The target is a carrier domain-containing protein from Pseudomonadota.

Target sequence: MSMTTEQISQDLMTFLREEFPGQGNELTEEMNLLDDWFLDSLSIVDVVMFLESHFDIAVDRKDITGDNFHSVVALTRYVEQQING

Starting minibinder sequence: MEMTEREKKLFMANILYELSRDYYSAPTKEGRKEKLEKILEELKEMKEEYPEDMKEIFDEMIEKVKERLEELEQ

In silico complex, binder last:
Amino acid sequence: MSMTTEQISQDLMTFLREEFPGQGNELTEEMNLLDDWFLDSLSIVDVVMFLESHFDIAVDRKDITGDNFHSVVALTRYVEQQING
Amino acid sequence: MEMTEREKKLFMANILYELSRDYYSAPTKEGRKEKLEKILEELKEMKEEYPEDMKEIFDEMIEKVKERLEELEQ
Repeated sequence: MSMTTEQISQDLMTFLREEFPGQGNELTEEMNLLDDWFLDSLSIVDVVMFLESHFDIAVDRKDITGDNFHSVVALTRYVEQQING
Repeated sequence: MEMTEREKKLFMANILYELSRDYYSAPTKEGRKEKLEKILEELKEMKEEYPEDMKEIFDEMIEKVKERLEELEQ
């Protein structure tokens, strides 16, 4: 239980802003990454790999869903569950 | 029965992630390019095995991978 929700969220925000600099400046925690933001299928894979490497978790393929991936808020909740599980 | 844009995006992400799982790449520009090139080759092979009405989704994935490769070249 070493990482807080805020730390997880901030790390995700930093990653997304750095990987997508043209559009990352407009990113908010609530913004829909799948419908309104610019994440495409390949960018979602980048996010999965970041989650696994940075937070040292294993992302099950069945967890790559809209409920888990639609926003930084959702991703933060997913990561917290996997770490604290 | 028709996939929404969100459902299609997630379907493609699942395929792309599955293809990338078996390949370790260094967290470098060169490692990422090599991985994308392998994924591109596999997508082309998979496309030939899928029904005609599914080939368009593979063409979209192929285009995304090509775009990413082009971005990395810059």

All structures and binding effects described here are computed predictions, not measurements.

## Candidate 1: K9R and S20N

The binder's Lys9, on helix 1, hydrogen-bonds to the target backbone at Leu34 and Leu39 and rests against Leu39, Asp40 and Ile44. Binder Ser20 grazes target Val45 and Met49. With K9R and S20N, the predicted hold is far looser. No reliable bound arrangement emerges, so contacts cannot assign the blame.

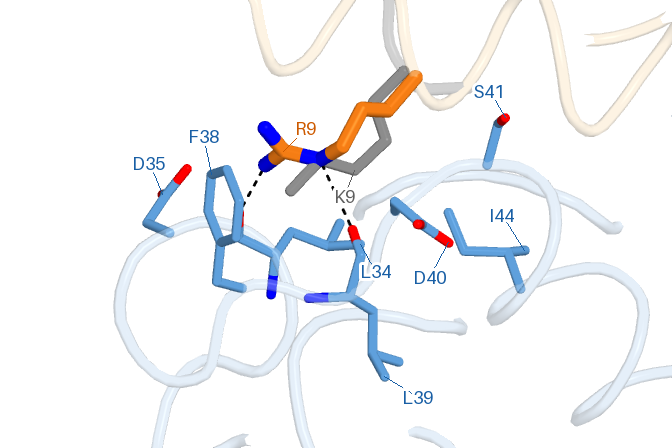
K9R, with the old side chain gray, the new one orange, and target residues including Leu34, Leu39 and Asp40 blue. Only one of the repeated predictions is pictured each time, with dashes for its possible hydrogen bonds; the text counts only contacts that most of the models share.

## Candidate 2: A13S and R68M

Binder Ala13 sits against target Ser41 and Ile44. Arg68, on binder helix 3, touches target Leu42 and forms a salt bridge with Asp46. Together, A13S and R68M are a probable large impairment. The model cannot place this variant reliably; burying a hydroxyl or losing the charge pair could be responsible.

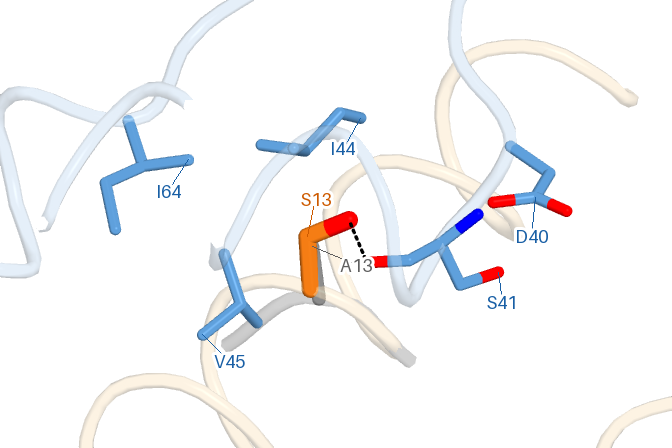
A13S beside target Ser41 and Ile44.

## Candidate 3: K9V and R68H

These mutations replace the binder's backbone-binding lysine and its partner for target Asp46. The predicted interaction suffers greatly. Val9 retains only target Asp40 and Ile44, and His68 only Leu42. The lost polar bonds may contribute, and a new contact between binder Tyr24 and target Met49 does not compensate.

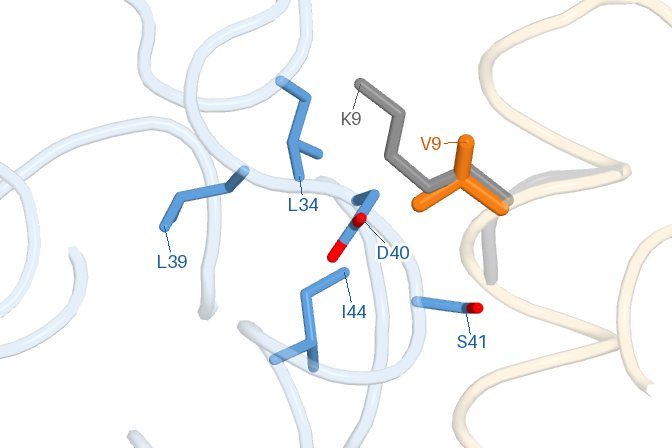
K9V near target Leu34, Asp40 and Ile44.

## Candidate 4: K9M

Here binder Lys9 changes alone, giving up the amine that bonds to the target backbone. The K9M variant is predicted to bind worse. Methionine lies against target Leu34, Asp40, Ser41 and Ile44, but this flexible chain's packing apparently does not repay the lost hydrogen bonds.

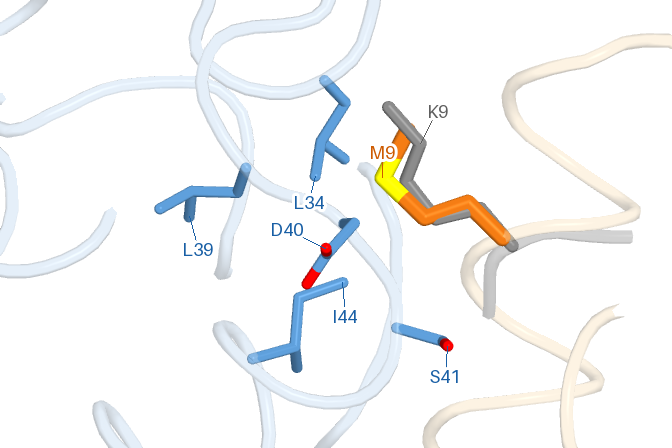
K9M among target Leu34, Asp40, Ser41 and Ile44.

## Candidate 5: L16M and L36F

Binder Leu16 contacts target Ser41 and Leu42, while Leu36, on binder helix 2, has no steady partner. Against the running best, still the starting design, L16M with L36F is predicted to make a poorer binder. Both new side chains only brush the target, and binder Leu10 loses target Leu34, suggesting that helix 1 sits less snugly.

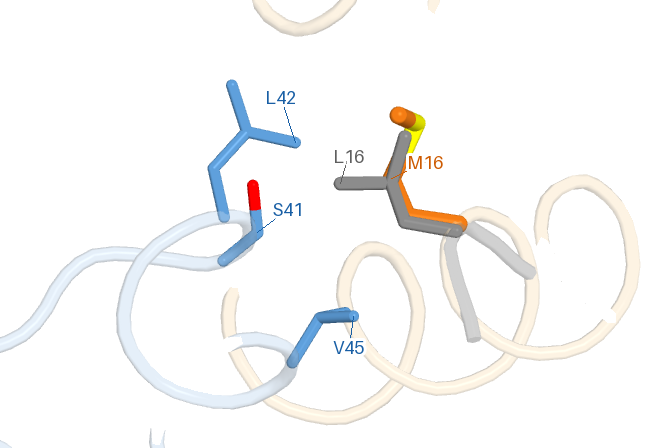
L16M near target Ser41, Leu42 and Val45.

## Candidate 6: A13K

A13K puts a long, charged chain where the binder's alanine meets target Ser41 and Ile44. The modelled hold becomes much looser. No dependable complex is found, plausibly because this spot has little room and no use for a charge.

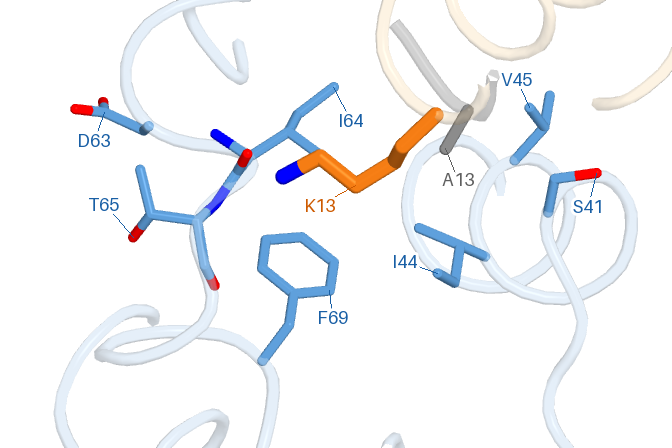
A13K, overlaid on the earlier design's pose, near target Ser41, Ile44 and Ile64.

## Candidate 7: V65Q

Val65, on binder helix 3, only skims target Leu42. V65Q is a probable impairment. Glutamine skims the same residue, but binder Lys9, Leu16 and Lys64 lose their contacts with target Ile44, Ser41 and Asp40, respectively. A larger, polar residue here may shift the helices.

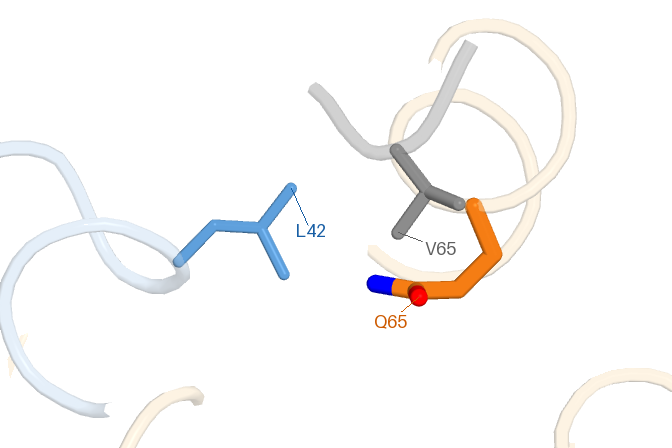
V65Q beside target Leu42.

## Candidate 8: L10S and E18Y

Binder Leu10 nestles against target Leu34, Ile64 and Thr65, and binder Glu18 pairs with target Arg61. With L10S and E18Y, the computed interaction suffers severely. There is no trustworthy structure to inspect, but removing both a hydrophobic anchor and a salt bridge is a likely cause.

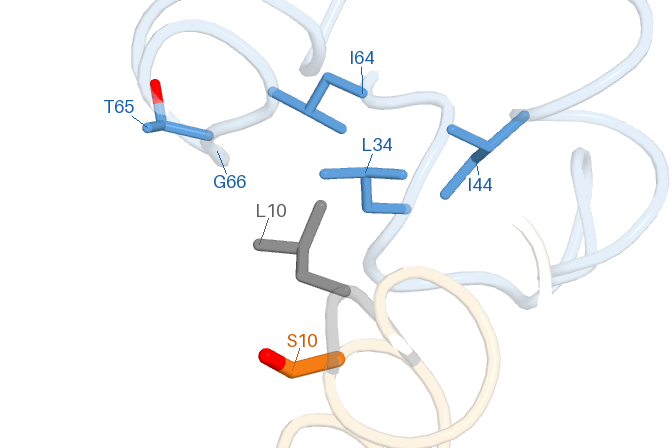
L10S near target Leu34, Ile64 and Thr65.

## Candidate 9: K9L

Leucine now replaces binder Lys9, the hydrogen-bond donor to target Leu34 and Leu39. The K9L variant is predicted to bind about as well, and is not carried forward. Leucine touches the same target residues as methionine did, while binder Ala13 loses target Ser41. The contacts do not explain why leucine fares better than methionine.

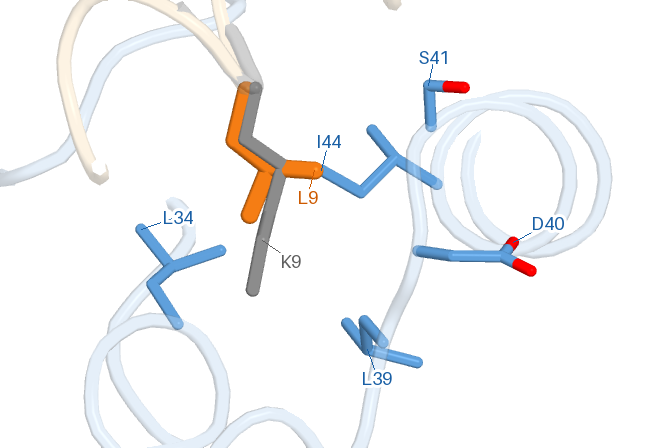
K9L among target Leu34, Asp40, Ser41 and Ile44.

## Candidate 10: K35R

Lys35, on binder helix 2, scarcely reaches target Met49. K35R is predicted to leave binding essentially unchanged, so the running best stands. Arginine keeps both the charge and the marginal contact, which probably explains the indifference.

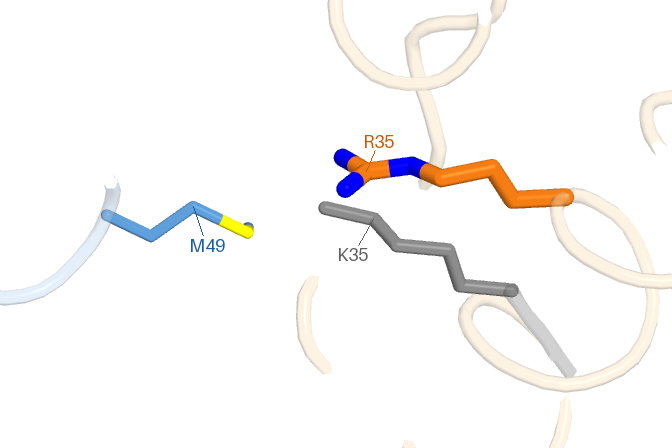
K35R beside target Met49.

## Candidate 11: K9A

K9A cuts binder Lys9, which reaches across target Asp40 and Ile44 to the backbone of a loop, down to a methyl group. The expected hold is far looser. No convincing complex emerges. Since leucine is tolerated, the likely problem is losing side-chain bulk as well as hydrogen bonds.

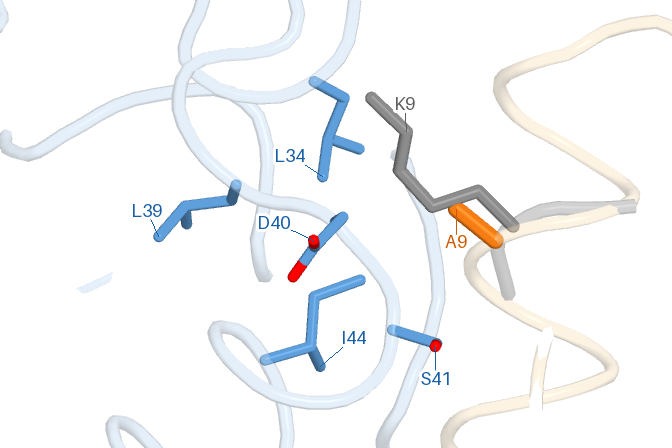
K9A near target Leu39, Asp40 and Ile44.

## Candidate 12: Y17F and R32A

Binder Tyr17 lies on target Val45, Val48, Glu52 and Ile64, hydrogen-bonding to Glu52 and the Val59 backbone. Arg32, on binder helix 2, makes no lasting contact. Y17F with R32A is a probable improvement and becomes the running best.

Phe17 gives up both hydrogen bonds but keeps the hydrophobic contacts and adds target Arg61; Ala32 stays off the interface. The hydroxyl may cost more to strip of water than its bonds return, though neither mutation is tested alone.

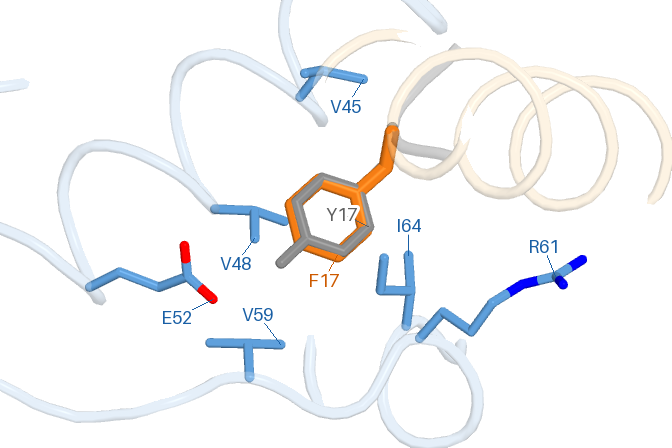
Y17F among target Val45, Val48, Glu52, Arg61 and Ile64.

## Candidate 13: N14Q and K64L

Binder Asn14 hydrogen-bonds to target Arg61, and binder Lys64 now forms a salt bridge with target Asp40. With N14Q and K64L, the predicted interaction benefits, and both are kept.

The longer Gln14 touches target Arg61 and Ile64 and bonds to the Ile64 backbone. Leu64 still rests on target Asp40. Binder Lys9 gains a backbone hydrogen bond to target Ser41, while binder Glu18 loses its salt bridge. The new bonds may outweigh the lost charge pairs, but the credit cannot be divided.

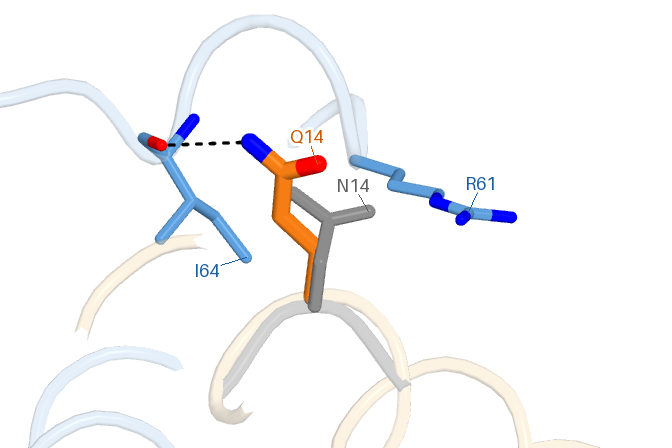
N14Q beside target Arg61 and Ile64.

## Candidate 14: F17W and R21E

Binder Phe17 covers the patch around target Val45 and Val48, and binder Arg21 pairs with target Glu52. The variant with F17W and R21E is expected to bind about as well, and is not adopted. Trp17 bonds to the target's Val59 backbone and binder Glu18 regains its salt bridge, but Glu21 faces the like charge of target Glu52. Gains and repulsion may cancel.

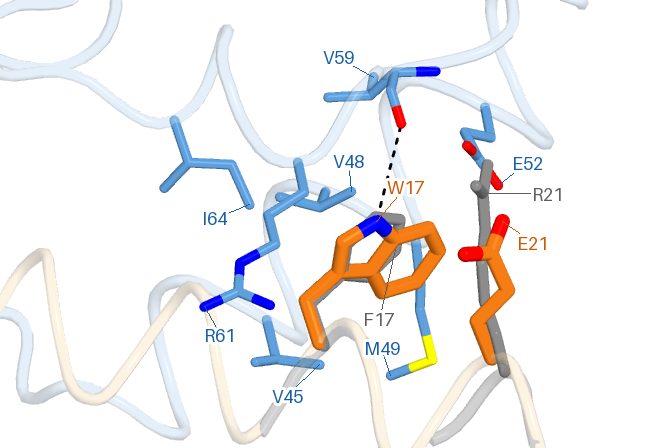
F17W and R21E near target Val48, Glu52, Val59 and Arg61.

## Candidate 15: K35A

K35A shortens the binder lysine that brushes target Met49. Against the running best, it is predicted to give a better binder, and it is carried forward. Ala35 has no steady target contact, yet binder Phe17 gains target Met49, binder Tyr24 gains target Val45, and binder Glu18 pairs with target Arg61. Binder Lys9 loses target Asp40. Removing the long chain may let helix 1 settle onto the hydrophobic patch.

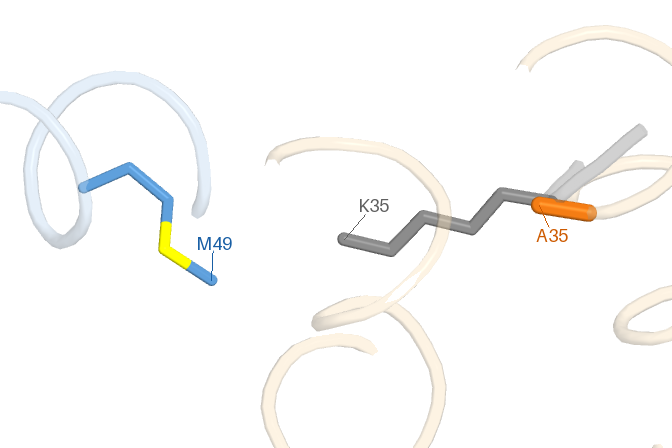
K35A near target Met49.

## Candidate 16: I15E

Binder Ile15 makes only glancing contact with target Arg61. With I15E, the predicted hold is neither tighter nor looser, and isoleucine stays. Glu15 forms a salt bridge with that arginine, and binder Gln14 adds a hydrogen bond to it. Perhaps a charge already paired with binder Glu18 gains little from more partners.

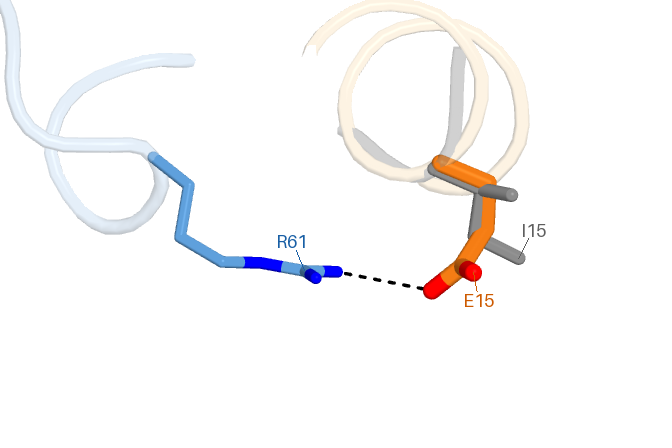
I15E beside target Arg61.

## Candidate 17: F17Y and L64Y

Binder Phe17 contacts target Val45, Val48, Met49, Arg61 and Ile64, while binder Leu64 meets target Asp40 and Ser41. F17Y with L64Y is a probable major impairment. Tyr17 recovers its hydrogen bonds but leaves target Met49 and Arg61, and Tyr64 moves to target Leu42. Binder Arg21 and Tyr24 lose their bonds to target Glu52 and the Asp46 backbone, respectively. Either tyrosine could be disturbing the fit.

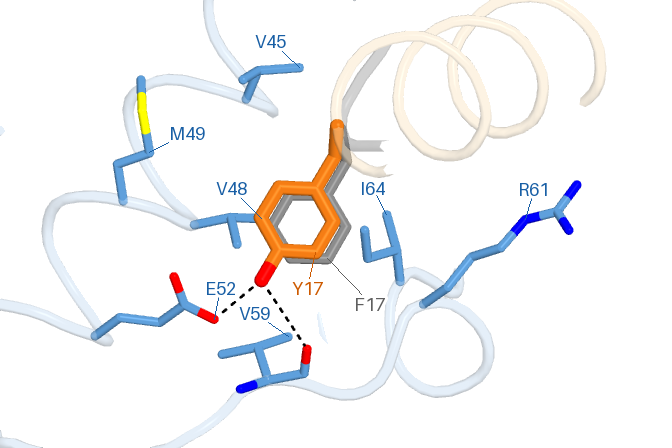
F17Y among target Val45, Met49, Glu52 and Val59.

## Candidate 18: R6S and I15M

Binder Arg6 leans on target Leu34 and forms a salt bridge with Asp35; binder Ile15 grazes target Arg61. With R6S and I15M, the modelled interaction suffers badly, and neither is kept. Ser6 makes only a hydrogen bond to target Asp35, Met15 has no steady partner, and binder Phe17 and Tyr24 lose contacts. Arginine may be needed to pin this end of helix 1, though its effect is not isolated.

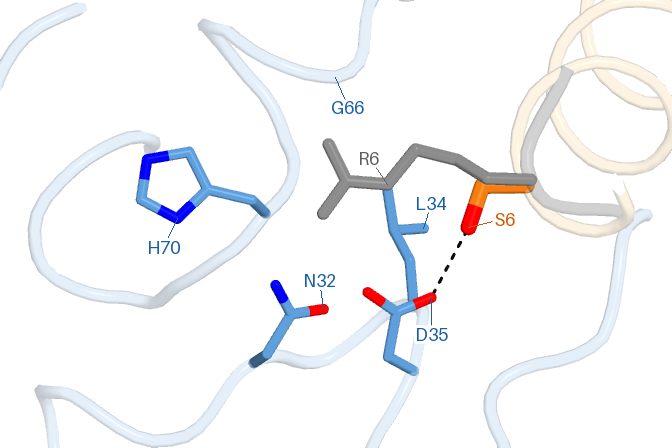
R6S near target Leu34 and Asp35.

## What the target wants

The overall best design, candidate 15, carries N14Q, Y17F, R32A, K35A and K64L. It is predicted to bind far better than the start, through a confidently modelled interface.

Final sequence: MEMTEREKKLFMAQILFELSRDYYSAPTKEGAKEALEKILEELKEMKEEYPEDMKEIFDEMIELVKERLEELEQ

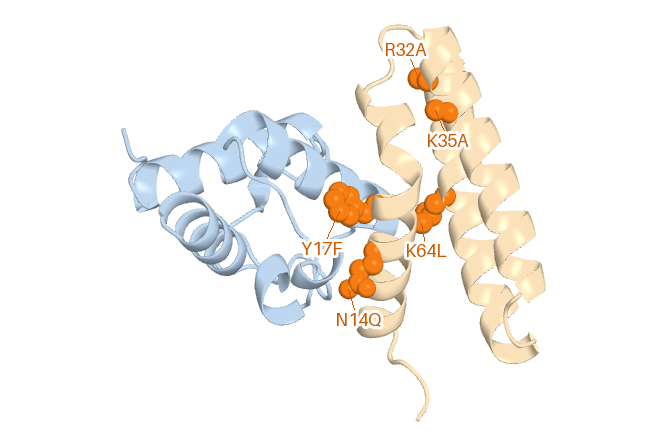
The final complex, with the target pale blue, the binder pale orange and the mutated side chains as orange spheres.

The predictions favor an interface carried by binder helix 1, with small Ala13 against target Ser41 and Ile44, flanked by hydrophobic Leu10 and Leu16. Binder position 17 suits an aromatic ring over target Val45, Val48, Met49 and Ile64, with phenylalanine in the best combinations. Position 9 favors lysine, which reaches the target backbone, although leucine is tolerated.

Around this core, the favored design matches charges: binder Arg6, Arg21 and Arg68 meet target Asp35, Glu52 and Asp46, and binder Glu18 meets target Arg61. The binder's Gln14 and Leu64 are favored as a pair, and alanine is preferred at position 35.

The predictions argue against a long, charged residue at binder position 13, a short one at 9, and glutamine at 65. Less directly, paired mutations warn against serine at 6 or 10, losing Arg68, and tyrosines at both 17 and 64. Extra hydrogen bonds or salt bridges do not by themselves ensure better predicted binding.